Designing a minibinder against GrpE

The target is the heat shock protein GrpE from Nonomuraea, a molecular chaperone, or possibly one domain of it. The site spans strands, loops and part of a helix, mixing nonpolar side chains, charged groups and exposed backbone.

Target sequence: MSEELSEKLDVLTDLFKRRLSDDLDKRKLLEEQARRIQQAEGALFRDLQLPLVLGVAAVIDRIDRHEGEEREFALAIRDELLELLAVNGIREVPTDTGFDRATHEAAAARAEEGSEPGTVLEVWNRGYARHGWVFRPARVVVAL

Starting binder, 64 residues: QSLLSAEEVIERADGNLEVIVAIAEKQGRSPAEIERIIRAALEENPDSPVARRLLREFRRRRRQ

A model of the two together, with the target as the first chain:
């Protein structure tokens, strides 16, 4: 291999290394900007949307406790409100896999034959979360 | 509607602690494991009245 070819390969190698370093720096910047946008989006939710969402959750709670005439109609409205929350990224906290101290609040506990300790027996209030943040825990009755 | 206050968060955590300890007792966990659960709660919230009460009561029962 000639000395000229070897020198040209060395120059090309250095150019590739410099380009790779620049690309890594750009990727780091883009990742940091994405993190800042995500943090700002979370702050906007807490400051602007959360009070409205909690108000909707309170209406759903009233419908869940409703008894008497027109219950079927009220439950249909509740289901529409739950779907509206879901389309906006607000999901119910699961209550069918046992008591979870991170996402549940134990409002009561009682002995229950046939149930293992830690089973969720009743749900008094639905819990809600957005993007992994539980802003309202589920209030539950737990088997002992 | 505003976010939960610090006092409300502390009260919820204390209520959950008492239930968690009760569940652990019903599950037959060792006394040492249960005490570790209570102590972990005290490290997170040293002023917890529920955690302090549970620790005193649990230690009293173990001495008998």
């Amino acid at each position: 291999m000639s000395e000229e070819l070897s020198e040209k390969l060395d120059v090309l190698t250095d150019l590739f290394k410099r380009r790779l370093s620049d690309d890594l720096d750009k990727r780091k910047l883009l990742e940091e900007q994405a993190r800042r946008i995500q943090q700002a989006e979370g702050a906007l939710f807490r400051d602007l949307q959360l009070p409205l969402v909690l108000g909707v959750a309170a209406v759903i709670d009233r419908i869940d406790r409703h008894e008497g005439e027109e219950r079927e109609f009220a439950l249909a409205i509740r289901d529409e409100l739950l779907e509206l929350l879901a389309v906006n990224g607000i999901r119910e906290v699961p209550t069918d896999t046992g008591f979870d101290r991170a996402t549940h609040e134990a409002a009561a506990a009682r002995a229950e034959e046939g149930s293992e300790p830690g089973t969720v027996l009743e749900v008094w209030n639905r819990g809600y979360a957005r993007h992994g943040w539980v802003f309202r825990p589920a209030r539950v009755v737990v088997a002992l | 509607q505003s976010l939960l206050s610090a006092e409300e968060v502390i009260e919820r955590a204390d209520g959950n602690l008492e239930v968690i300890v009760a569940i652990a007792e019903k599950q037959g966990r060792s006394p040492a494991e249960i005490e570790r659960i209570i102590r972990a709660a005290l490290e997170e919230n040293p002023d917890s009245p529920v955690a302090r009460r549970l620790l005193r009561e649990f230690r009293r029962r173990r001495r008998q």

Every structure and binding effect here comes from computation, not measurement.

At the start, the binder's first helix makes most of the contacts, running from target E105 and P137, past F99, R101, A106 and V142, to P117 and L144. Binder L3 rests on target L50. Each variant mutates the baseline, the best binder so far.

The first variant changes N to F at position 16 in helix 1 and E to Q at position 44 in helix 2. Predicted affinity falls. Binder N16 hydrogen bonds to the backbone of target H104 and A106, which a phenyl ring cannot do, while binder E44 only grazes target R101. No reliable pose emerges, so blaming the lost bonds is an inference.

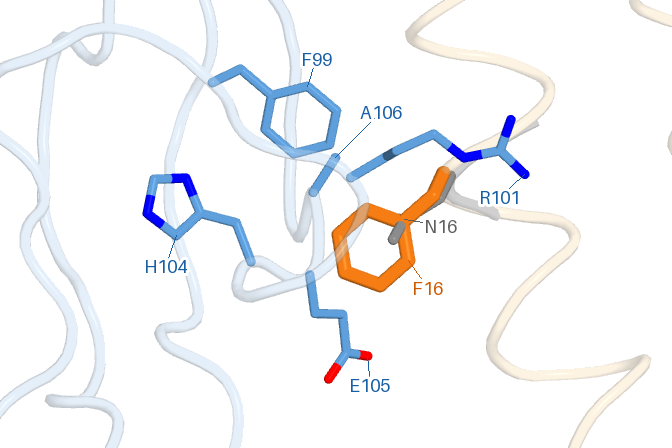
N to F at position 16 is overlaid on the earlier pose, old side chain gray and new orange, with target F99, H104 and A106 in blue. Each close-up shows one of several predicted models, with close polar atoms joined by dashes; the description keeps to bonds found in a majority of the models.

With V to P at position 19 and A to K at position 22, both in helix 1, the design ranks lower. Binder V19 sits against target A106 and V142, and binder A22 brushes target L144. The variant's placement is uncertain, but proline may distort the helix.

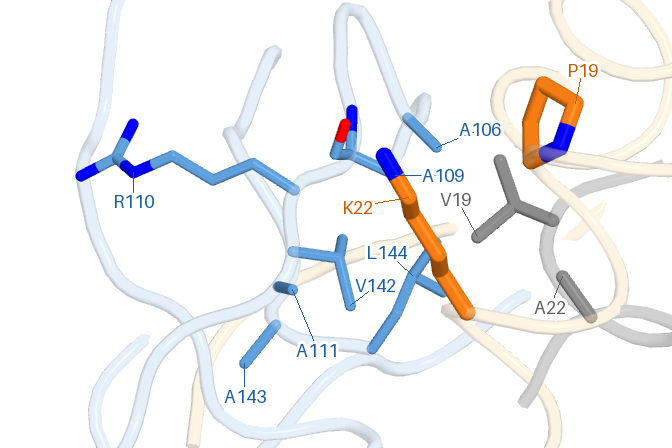
P19 and K22 are overlaid on the earlier pose near target A106, V142 and L144.

Next come G to R at position 15 and I to L at position 20, also in helix 1. Predicted affinity rises sharply. Where glycine has no steady contact, R15 forms a salt bridge with target E105. Binder L20 keeps target R101 but leaves F99, while binder V19 and Q27 gain target A109 and P117, respectively. The charge pair is a plausible cause, although the mutations are not separated. Both enter the baseline.

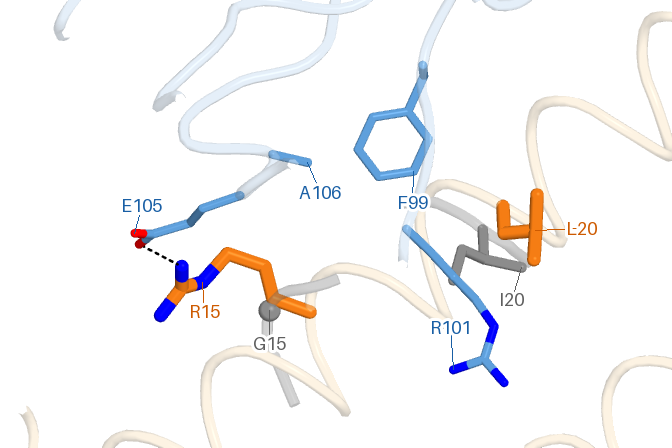
The new R15 and L20 appear with target F99, R101 and E105.

Changing Q to N at position 1, in the opening loop, and R to L at position 15 makes the modelled interaction much weaker. Position 1 loses its faint contact with target L54 and R136. Leucine cannot pair with target E105 and only skims A106. Binder R12 takes over the salt bridge, apparently without compensating, and packing is lost elsewhere.

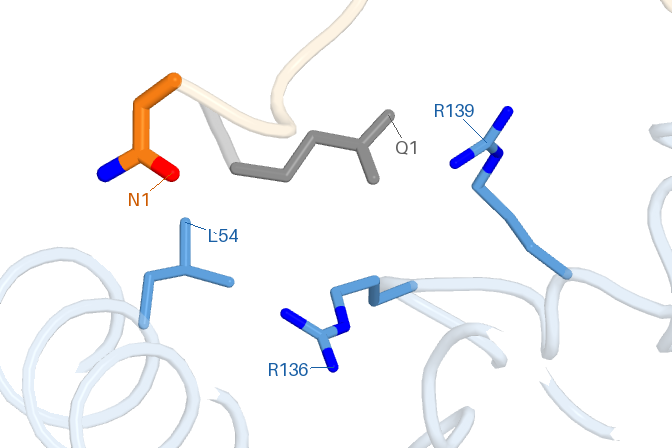
Q to N at position 1 is shown with target L54 and R136.

For Q to L at position 1 with L to Q at position 20, predicted affinity is essentially unchanged. Binder L1 lies against target L54, and binder Q20 adds a hydrogen bond to its packing on target R101. Lost contacts with target L50 and A109 may offset these gains. The baseline stays.

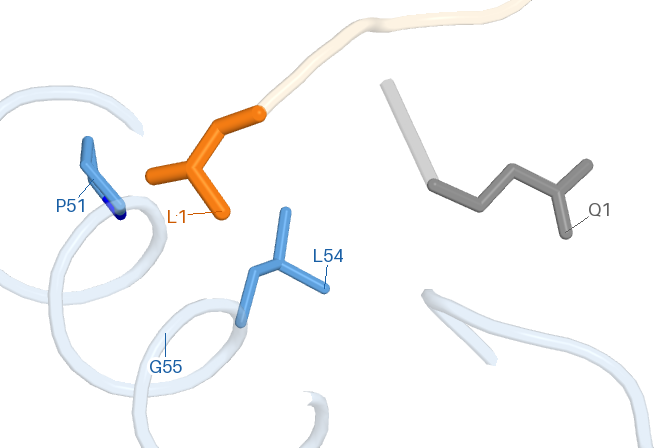
Q to L at position 1 is shown near target L54, with the old binder overlaid on the new pose.

The predicted effect of Q to K at position 1 with L to I at position 20 is negative. Binder K1 finds no steady partner. Isoleucine regains target F99, but binder V19 loses target A109. Leucine may seat the helix better, though the lysine could also contribute.

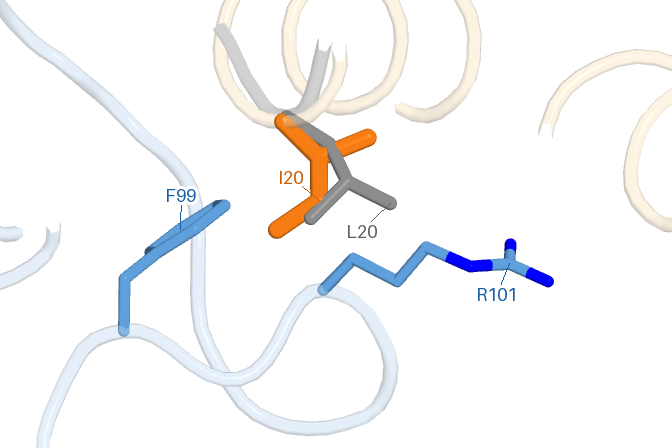
L to I at position 20 appears beside target F99 and R101.

A variant with R to M at position 15 and N to S at position 16 ranks lower. Methionine trades the salt bridge for contact with target A108. Baseline N16 bonds to the backbone of target R101, H104 and A106, whereas the shorter serine reaches only A106. Binder R12 pairs with target E105 but also approaches the like-charged R139.

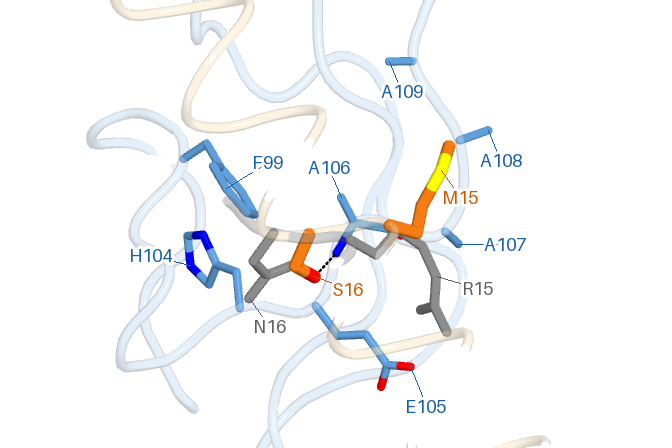
The new M15 and S16 appear with target E105, A106 and A108.

When L to F at position 3, in the opening loop, accompanies V to L at position 19, predicted affinity falls steeply. Binder F3 extends from target L50 to R46 and F135. Binder L19 exchanges target A106 and A109 for F99 and L144, and binder N16 loses its bond to target A106. Extra bulk may displace the helix, so added packing need not help.

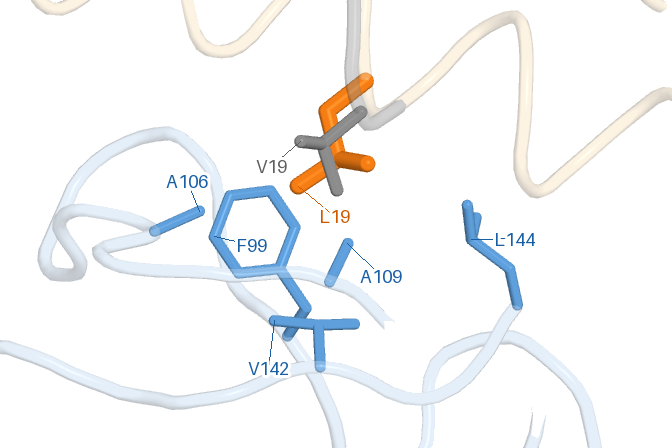
V to L at position 19 is shown among target F99, A106, V142 and L144.

Combining Q to Y at position 1 with I to N at position 23, in helix 1, has a strongly negative predicted effect. Binder Q1 hardly meets the target, but I23 covers target F99, P117, G118 and V142. A polar amide probably suits that nonpolar patch poorly, though there is no dependable pose to check.

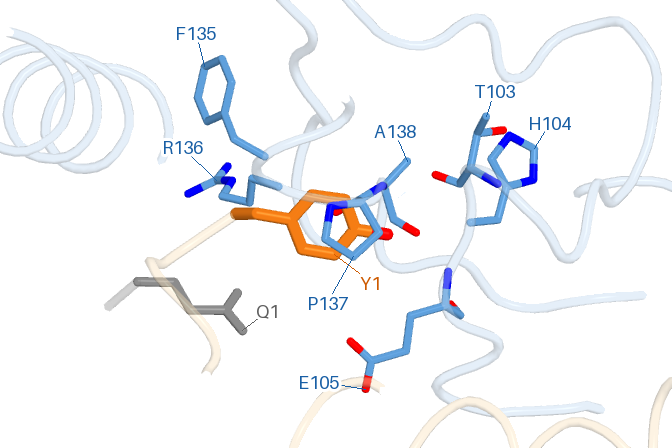
Q to Y at position 1 is overlaid on the earlier pose near target F135, R136 and P137.

With N to D at position 16 and E to D at position 44, the modelled interaction gets weaker. Binder D16 keeps only the backbone bond to target A106, plausibly because aspartate lacks the amide's hydrogen bond donor. The shorter D44 loses the salt bridge that baseline E44 makes with target R101.

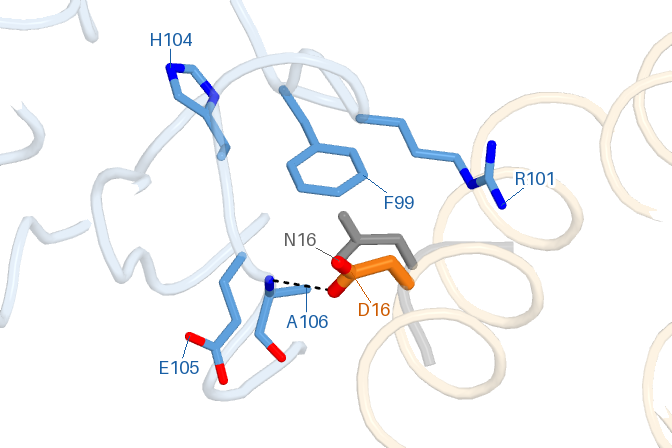
N to D at position 16 appears with target R101, H104 and A106.

Mutating Q to N at position 1 and K to R at position 26, in helix 1, leaves the ranking about level. Arginine lies against target P117 and L144 just as lysine does, and binder N1 has no lasting contact. Neither is kept. Since N1 seems tolerated, its earlier pairing with L15 probably suffers from losing R15.

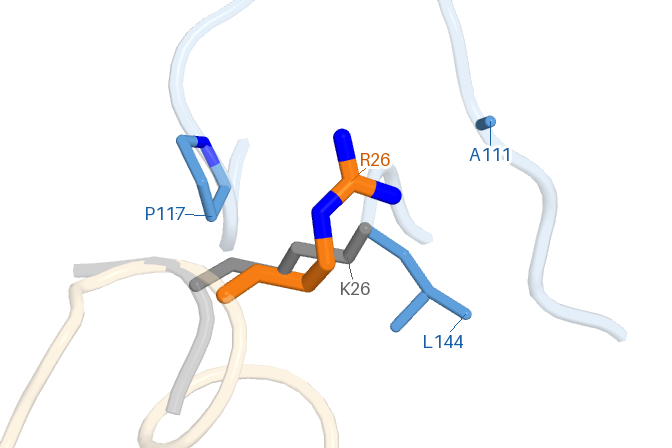
K to R at position 26 is shown beside target P117 and L144.

After L to V at position 20 and I to L at position 23, predicted affinity falls. Valine still meets target R101, while position 23 swaps target F99 for L144. Binder V19, Q27 and E44 lose their respective contacts with target A109, P117 and R101, suggesting that side chain shape affects the wider fit.

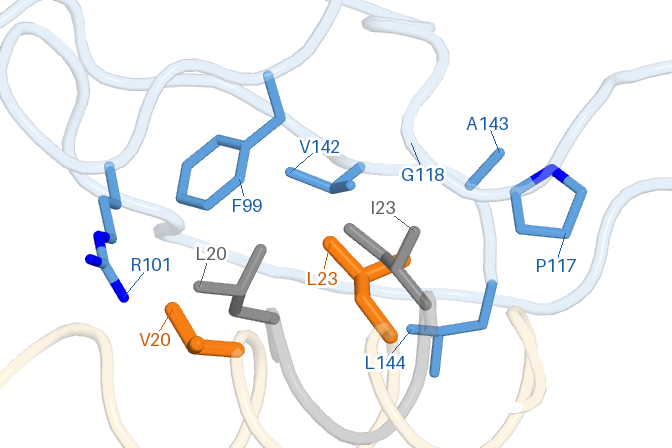
The new V20 and L23 appear with target R101, P117 and L144.

The variant carrying N to Y at position 16 and L to V at position 20 ranks far lower. It cannot be placed with confidence. Like phenylalanine, tyrosine probably fits badly where asparagine bonds to the target backbone, although valine beside target R101 may share the blame.

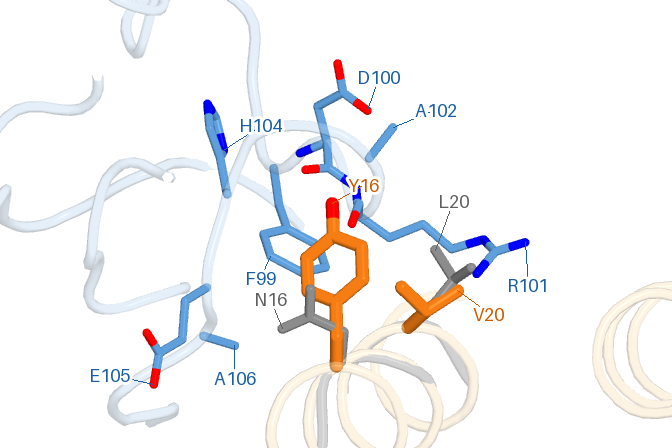
Y16 and V20 are overlaid on the earlier pose near target F99, R101 and H104.

Changing R to I at position 12 in helix 1 and A to D at position 41 in helix 2 makes the modelled interaction stronger. Isoleucine stays against target E105 and leaves P137, which binder L4 picks up. Unlike alanine, which has no steady contact, D41 forms a salt bridge with target R101. Either mutation could supply the gain, and both join the baseline.

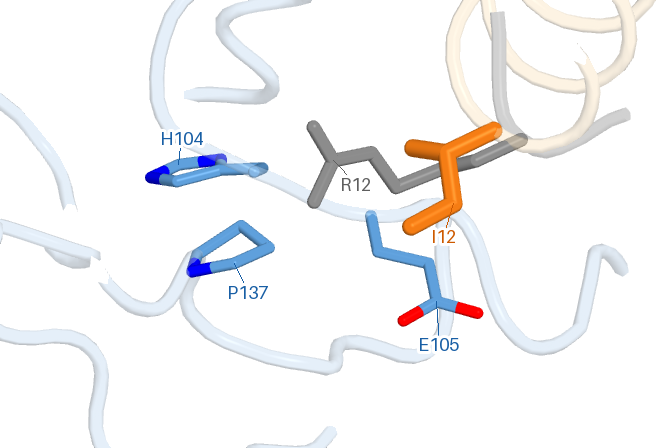
R to I at position 12 is shown with target E105 and P137.

For Q to K at position 27 in helix 1 and R to E at position 39 in helix 2, the predicted effect is positive. Position 27 touches target P117 before and after, and position 39 has no steady contact either way. Elsewhere packing is both gained, as between binder V19 and target F99, and lost, as between binder I23 and target V142. The contacts offer no clear explanation. Both mutations are kept.

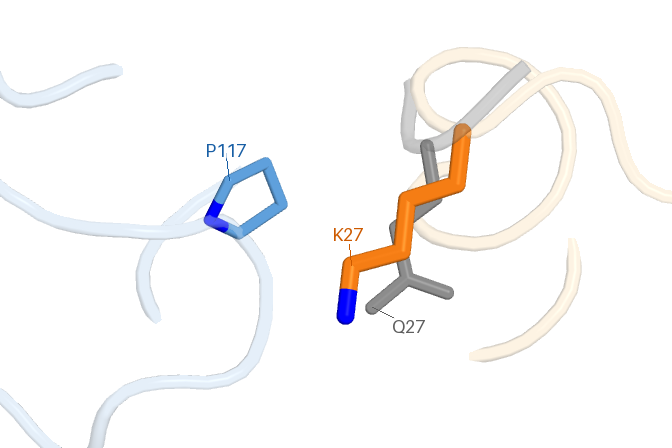
Q to K at position 27 appears beside target P117.

With V to F at position 19 and L to F at position 20, predicted affinity falls sharply. Baseline V19 nestles among target F99, A106, A109 and V142, and baseline L20 lies along target R101. The rings probably crowd these surfaces, but no trustworthy pose confirms it.

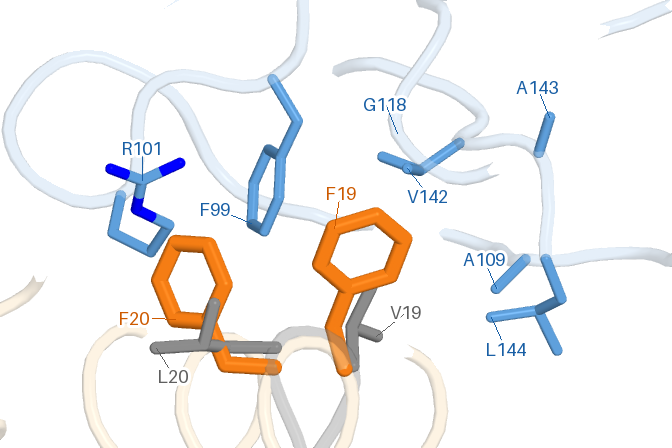
F19 and F20 are overlaid on the earlier pose near target F99, R101 and V142.

Pairing L to G at position 3 with R to Y at position 15 leaves the modelled interaction far weaker. Glycine removes the side chain now resting on target L54 and F135, and tyrosine lacks the charge that pairs with target E105. The pose is unresolved, and either loss could matter.

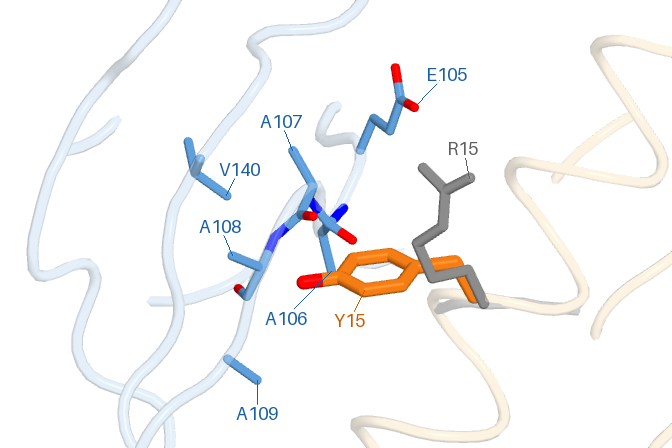
R to Y at position 15 is overlaid on the earlier pose near target E105 and A106.

The best design carries the new residues I12, R15, L20, K27, E39 and D41. It ranks far higher than the start, and its interface is predicted with confidence.

Final sequence: QSLLSAEEVIEIADRNLEVLVAIAEKKGRSPAEIERIIEADLEENPDSPVARRLLREFRRRRRQ

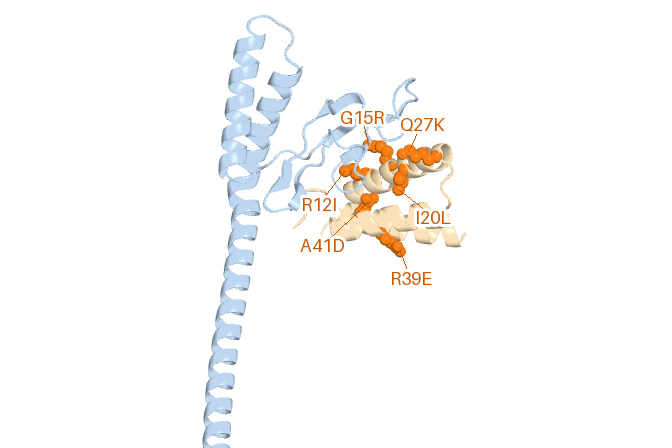
The final complex shows the target in pale blue and the binder in pale orange, with mutated side chains as orange spheres.

Because the mutations come in pairs, lessons about single positions remain inferences. The predictions favor a first helix with arginine at 15 facing target E105, asparagine at 16 bonding to the target backbone, and a compact valine at 19. They also favor leucine at 20 along target R101, isoleucine at 23 against target P117, and an acidic residue on helix 2, such as D41, within reach of target R101. Binder L3 and I12 supply nonpolar packing, as does the long side chain of K27, while positions 1 and 26 appear more tolerant. The predictions disfavor removing the charge at 15, replacing the amide at 16, putting proline or extra bulk at 19, and making position 23 polar.